Client: The target is a phage tail protein from Paracoccus, with this sequence: MTPSQKPQDGGAAPKTLDQLTAADTAWYSSNDEEVWSGGPYETRKEAEQEAKASEHRLIMQATKWPIRVSRFFDQADFIERAEESLYDIANEDGDPILDFTPEVNLDLQARVRAAIDEWQVAHQLSPVAWRFDTSGDVEIAAWAKSEGSQP

The starting design is a 70-residue minibinder: SSEAYRMFRRLIKQIDELEMGKLNPETEELLEELKKLLEEKGDEQGLKFYEMYKAEYEEAKKKYDERMAR

How does it sit?

Consultant: Every structure and binding change here is computed by a model, not measured. The binder uses its first and third helices. Its Tyr5, Phe8 and Phe49 gather around target Leu106, and its Met20 lies against target Phe72. Its acidic Asp16, Glu19 and Glu56 surround target Arg71, with Asp16 also pairing with target Arg113. Further along, binder Glu59 is near target Asp18, and binder Lys63 and Arg67 rest against target Trp65.

Client: Call the best design so far the parent. What does the first step, E19A, Y53F, K63R and R67K, do?

Consultant: Predicted binding is much weaker. The model cannot place this variant reliably, so its contacts are unknown. The replacements remove an acid beside target Arg71 and alter side chains lying on target Trp65, and either could matter.

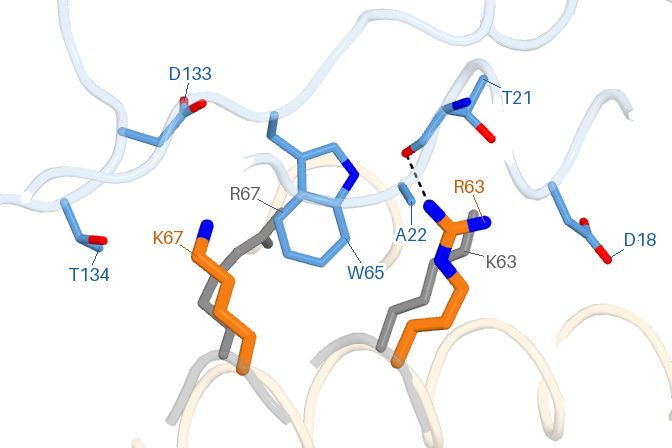
K63R and R67K are shown near target Trp65 and Asp133, with old side chains gray, new ones orange and target residues blue. Only one of the repeated predictions is pictured each time, with dashes for its possible hydrogen bonds; the description keeps to bonds found in a majority of the models.

Client: What about R9V, D16N, Q45L and K63L?

Consultant: They are predicted to destabilize the complex greatly, leaving no dependable placement. Neutral asparagine cannot keep binder Asp16's salt bridges to target Arg71 and Arg113, a plausible cause that this step does not isolate.

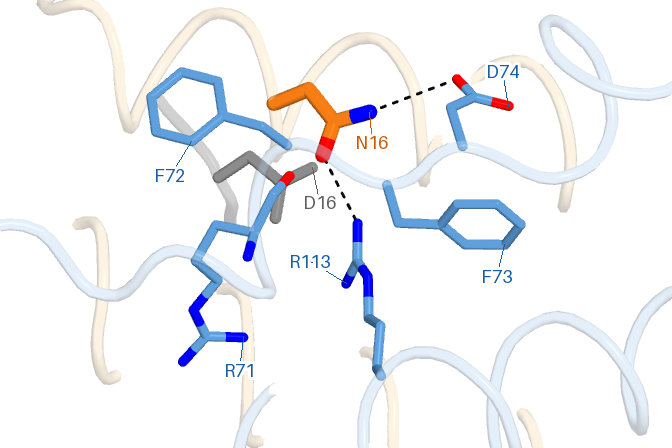
D16N is shown with target Arg71, Phe72 and Arg113.

Client: And Y53H with E66L, both in the third helix?

Consultant: The pair underperforms in silico, and its position on the target is uncertain. In the parent, Tyr53 only grazes target Gln109 and Glu66 only grazes target Trp65, so the contacts do not explain the loss.

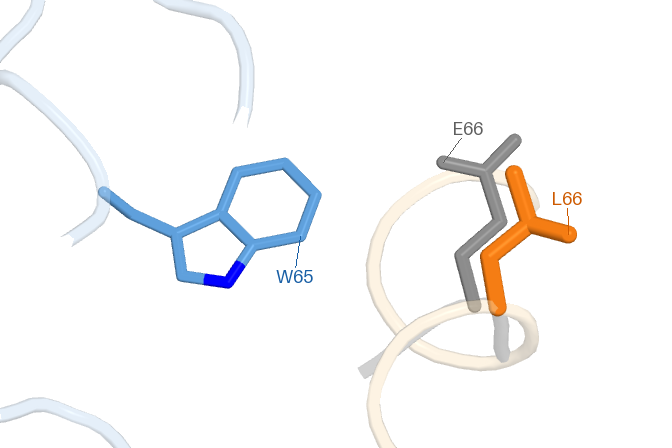
E66L is shown near target Trp65, with the variant laid onto the parent's pose.

Client: How do E56D and E59K fare in that helix?

Consultant: Predicted binding is stronger, and this becomes the parent. Binder Glu59 puts a negative charge near target Asp18, whereas Lys59 forms a salt bridge with it. The shorter Asp56 keeps the bridge to target Arg71 and adds one to target Arg68, while binder Glu19 now pairs with Arg71 too. Turning repulsion into attraction probably helps, though the replacements share the credit.

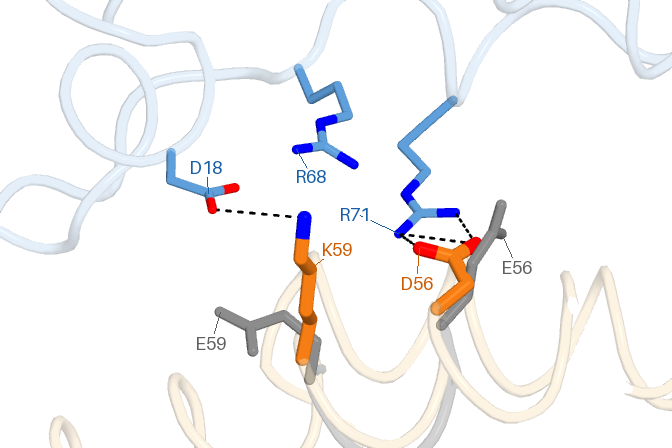
E56D and E59K are shown with target Asp18, Arg68 and Arg71.

Client: What happens with D16W, E19W, F49N and K63H?

Consultant: This step is predicted to diminish binding sharply, and no reliable arrangement emerges. Bulky tryptophans replace acids paired with target Arg71, and a small polar side chain replaces the ring against target Leu106. Both charge pairing and hydrophobic contact may suffer.

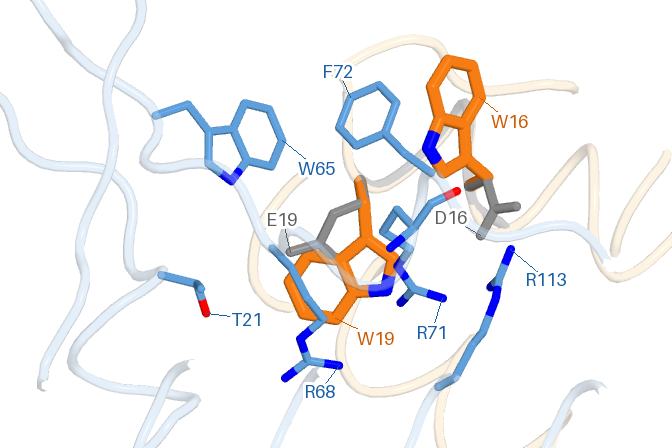
D16W and E19W, overlaid on the parent's pose, appear with target Trp65, Arg71 and Arg113.

Client: And Q45H with K63W?

Consultant: They are predicted to weaken binding. Binder His45 makes fuller contact with target Glu103, and Trp63 still meets target Trp65, but the lysine's hydrogen bond to target Thr21 is gone. Binder Lys59 also ends up near the like-charged target Arg68. Those costs may outweigh the added contact.

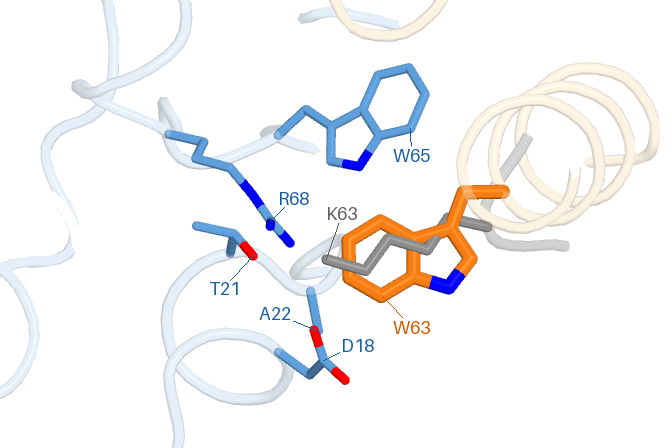
K63W is shown with target Thr21, Trp65 and Arg68.

Client: What do Q45S and R67S do?

Consultant: Predicted binding is about unchanged, so the parent stays. Binder Ser45 gains a hydrogen bond to target Glu103. Ser67 remains against target Trp65 but lacks arginine's salt bridge to target Asp133, and binder Lys63 loses its bond to target Thr21. Gains and losses may cancel.

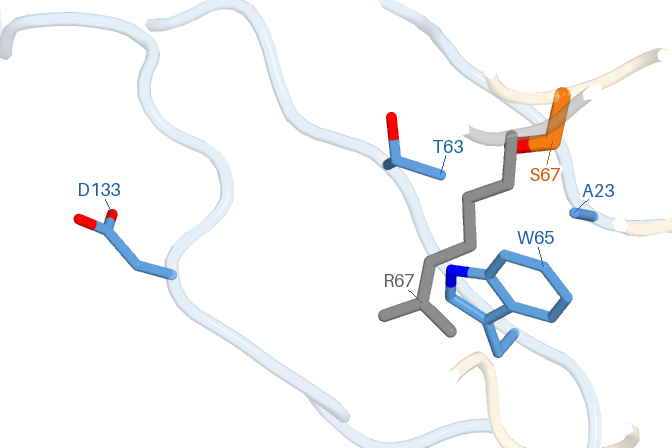
R67S is shown with target Trp65 and Asp133.

Client: How about E19D and R67H?

Consultant: They are predicted to stabilize the complex, and both carry forward. Binder Asp19 keeps the salt bridge to target Arg71 with a shorter side chain. His67 gives up target Trp65 and Asp133 to settle against target Ala23 and Asp24, hydrogen bonding to the Ala23 backbone and to Thr25. A compact polar ring seems to suit that stretch, although its effect is not separated from Asp19's.

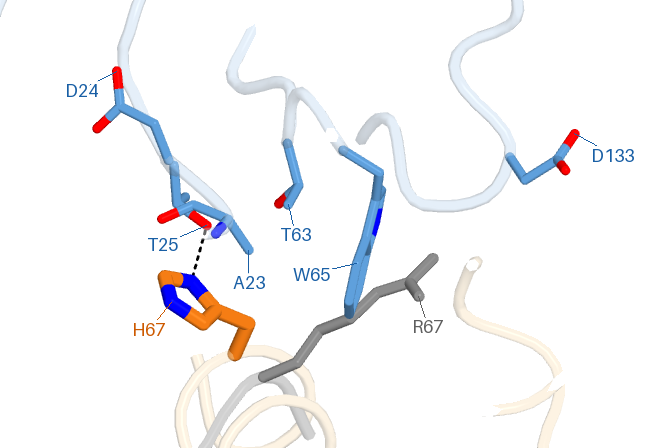
R67H is shown with target Ala23, Asp24, Thr25, Trp65 and Asp133.

Client: What comes of F49K, D56E, K59L and K63I?

Consultant: The variant underperforms heavily in silico and has no trustworthy placement. Leucine cannot keep binder Lys59's salt bridge to target Asp18, isoleucine cannot offer Lys63's hydrogen bond to the target Thr21 backbone, and Lys49 puts a charge where a ring meets target Leu106. Any of these could contribute.

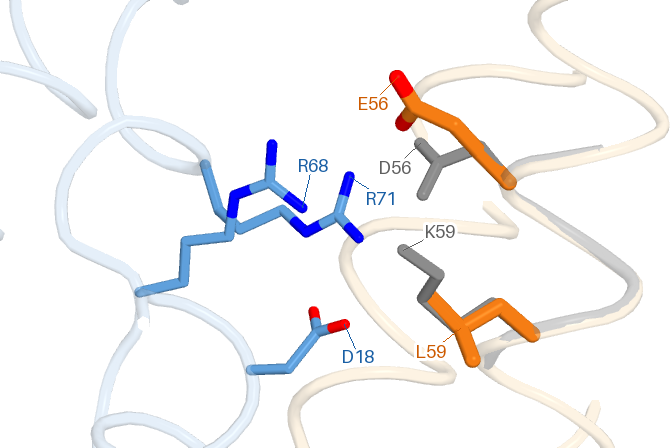
D56E and K59L, overlaid on the parent's pose, appear with target Asp18, Arg68 and Arg71.

Client: And S1M, M20L, Q45I and A60V?

Consultant: This step is predicted to boost binding and gives the new parent. Binder Leu20 takes over methionine's contact with target Phe72, Ile45 only brushes target Glu103, Val60 brushes target Arg71, and Met1 makes no lasting contact. Elsewhere, binder Asp19 gains a hydrogen bond to target Trp65, and His67 reaches target Thr63. The benefit may come from better overall seating.

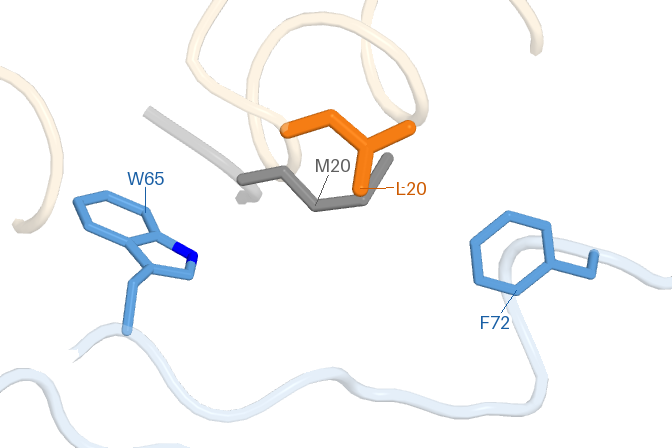
M20L is shown with target Trp65 and Phe72.

Client: What about I15T, L20I, D56E and K63R?

Consultant: Predicted binding is far weaker. Binder Ile20 loses target Phe72, Arg63 leaves target Ala23 and Trp65, and Asp19 loses its hydrogen bonding to Trp65. Glu56 bridges to target Arg68 and Arg71, apparently without compensating. Isoleucine branches closer to the backbone than leucine and may fit this spot poorly.

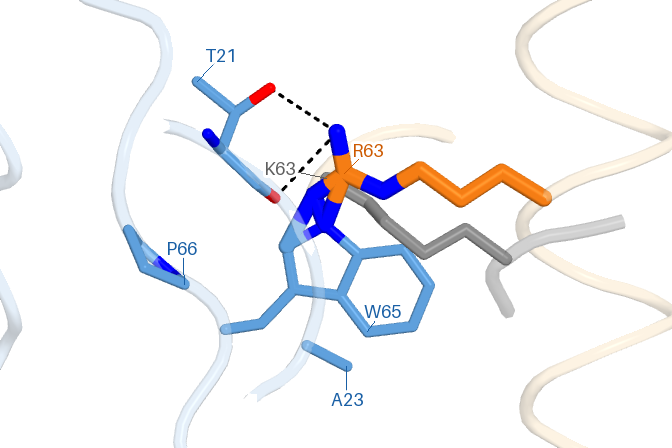
K63R is shown with target Thr21, Ala23 and Trp65.

Client: How do I15R and D56S fare?

Consultant: They are predicted to weaken binding greatly, and the binder's position becomes uncertain. Serine removes an acid paired with target Arg71, while Arg15 adds a positive charge near that same residue. Both plausibly spoil the charge match.

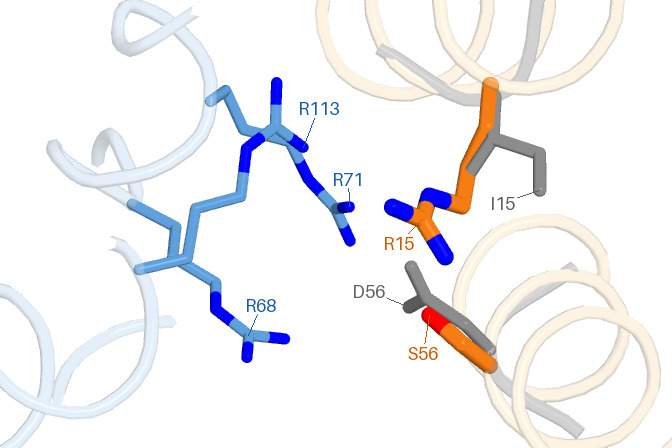
D56S and I15R, overlaid on the parent's pose, appear with target Arg68, Arg71 and Arg113.

Client: What if the aromatics are exchanged, with Y5F and F49Y?

Consultant: That is predicted to destabilize the complex severely. Binder Phe5 stays against target Pro102, Asn105 and Leu106 but lacks the hydroxyl that bonds to target Gln75. Tyr49 keeps Leu106 and gains a hydrogen bond to target Asp107. Farther away, binder Asp19 and His67 lose hydrogen bonds to target Trp65 and Thr25, respectively, suggesting that the whole binder shifts.

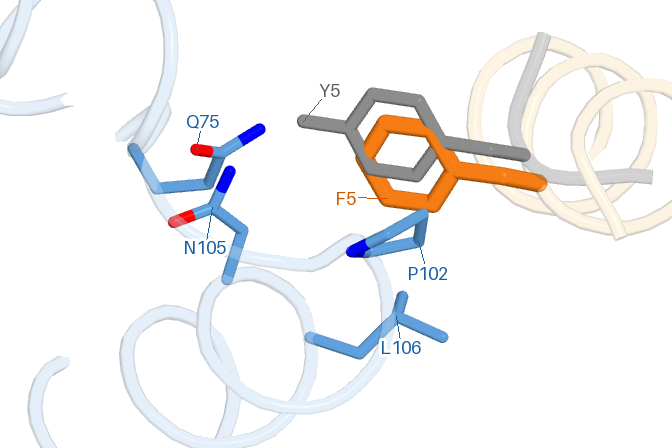
Y5F is shown with target Gln75, Pro102, Asn105 and Leu106.

Client: And D16G with F49H?

Consultant: Predicted binding is much weaker. Glycine drops binder Asp16's bridges to target Arg71 and Arg113, and generally makes helices less stable. His49 touches target Leu106 but no longer Asp107. Binder Asp56 picks up a bridge to Arg113, which seems insufficient.

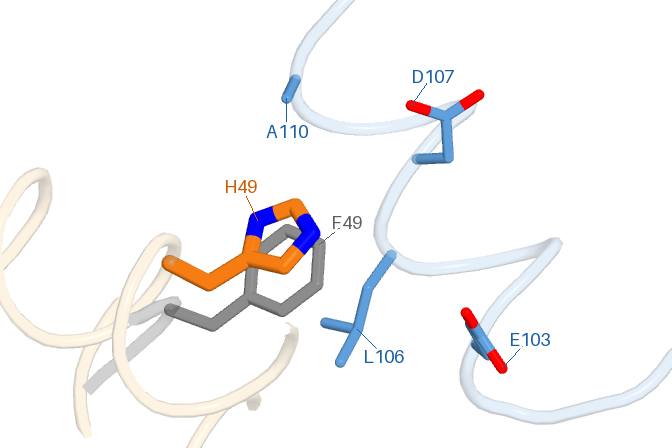
F49H is shown with target Leu106 and Asp107.

Client: What do F8Y, I15V, D16Y and M68L do?

Consultant: They underperform by a wide margin in silico, with no reliable complex to inspect. Losing binder Asp16's charge is again a suspect, but the step also alters Phe8 beside target Leu106 and Met68, which in the parent lies against target Trp65 and Thr134.

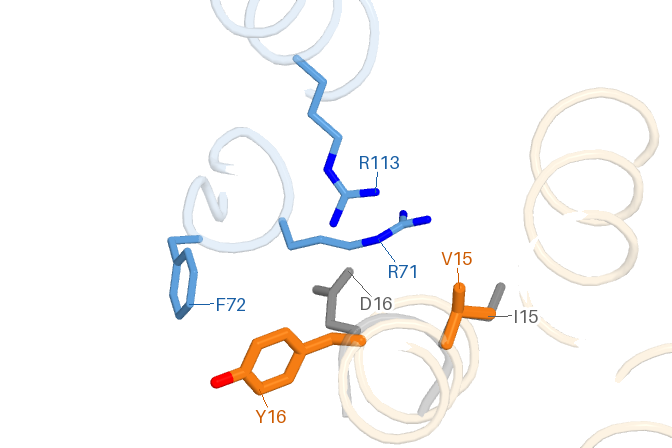
D16Y and I15V are shown with target Arg71, Phe72 and Arg113.

Client: How about F49L and M68Q?

Consultant: The pair is predicted to diminish binding. Binder Leu49 keeps target Leu106 but loses Asp107, and polar Gln68 lets go of target Trp65 and Thr134. Reduced packing at both ends of the interface is a likely reason.

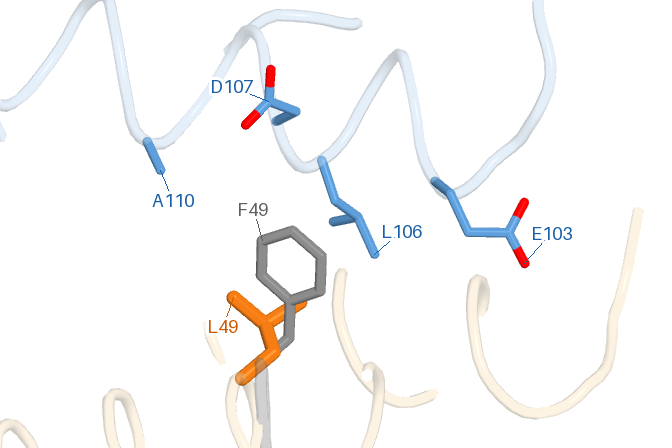
F49L is shown with target Leu106, Asp107 and Ala110.

Client: And F49N with K59N?

Consultant: Predicted binding is far weaker, and the model settles on no clear arrangement. Asparagine offers neither binder Phe49's broad nonpolar face for target Leu106 nor Lys59's charge for target Asp18, so both losses may count.

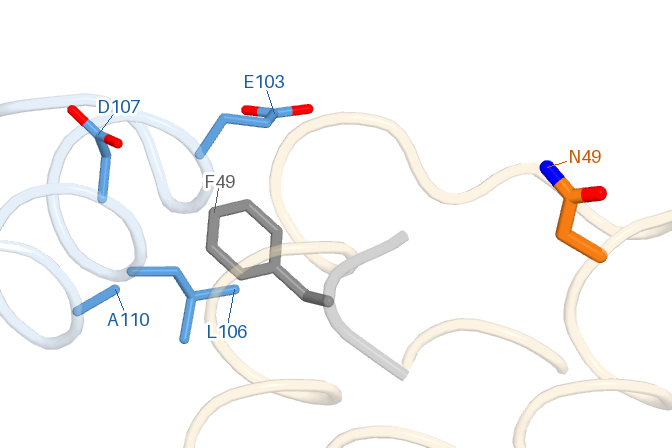
F49N, overlaid on the parent's pose, appears with target Leu106 and Asp107.

Client: What happens with F8N, L18Y, L20I and R70P?

Consultant: They are predicted to weaken binding. Binder Asn8 still meets target Leu106, with less nonpolar surface to offer. Ile20 again leaves target Phe72, only skimming target Ile67 and Arg131. Binder Tyr18 and Pro70 lose marginal contacts, so positions 8 and 20 look the likelier causes.

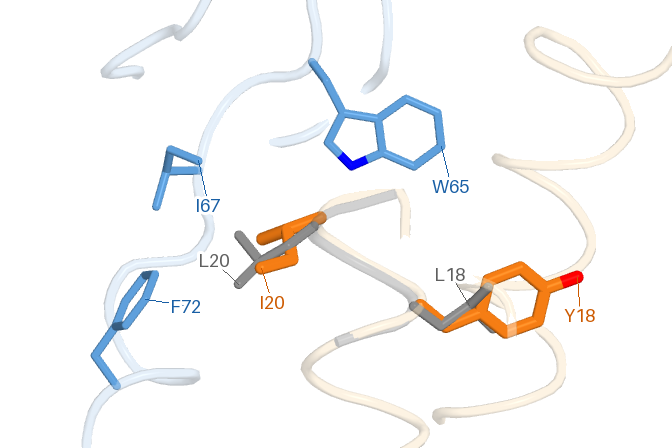
L20I and L18Y are shown with target Trp65, Ile67 and Phe72.

Client: Which design is best overall?

Consultant: It combines S1M, E19D, M20L, Q45I, E56D, E59K, A60V and R67H. Its predicted binding is far stronger than the starting design's, and its interface is modelled with confidence.

Its sequence is: MSEAYRMFRRLIKQIDELDLGKLNPETEELLEELKKLLEEKGDEIGLKFYEMYKADYEKVKKKYDEHMAR

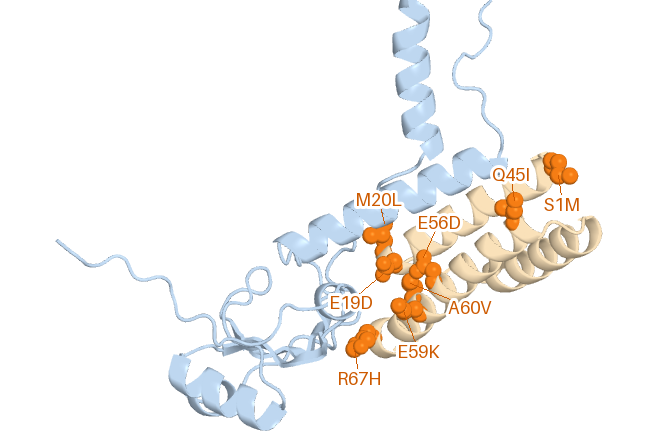
The whole final complex is shown with the target pale blue, the binder pale orange and side chains that differ from the start as orange spheres.

Client: What does this target want from a binder?

Consultant: The predictions favor matched charges: aspartates at binder positions 16, 19 and 56 around target Arg71, with Asp16 also reaching Arg113, and Lys59 facing target Asp18. They favor aromatic Tyr5, Phe8 and Phe49 around target Leu106, with the tyrosine hydroxyl bonded to target Gln75. Nonpolar Leu20, Met52 and Met68 cover target Phe72, Ala110 and Trp65, respectively, while Lys63 and His67 supply hydrogen bonds to target Thr21 and Thr25.

Because the replacements come in groups, each preference is an inference. The predictions argue against removing the acids at binder positions 16 and 56, putting an acid opposite target Asp18, using isoleucine at binder position 20, or replacing binder Phe49 or Lys63, even with similar side chains.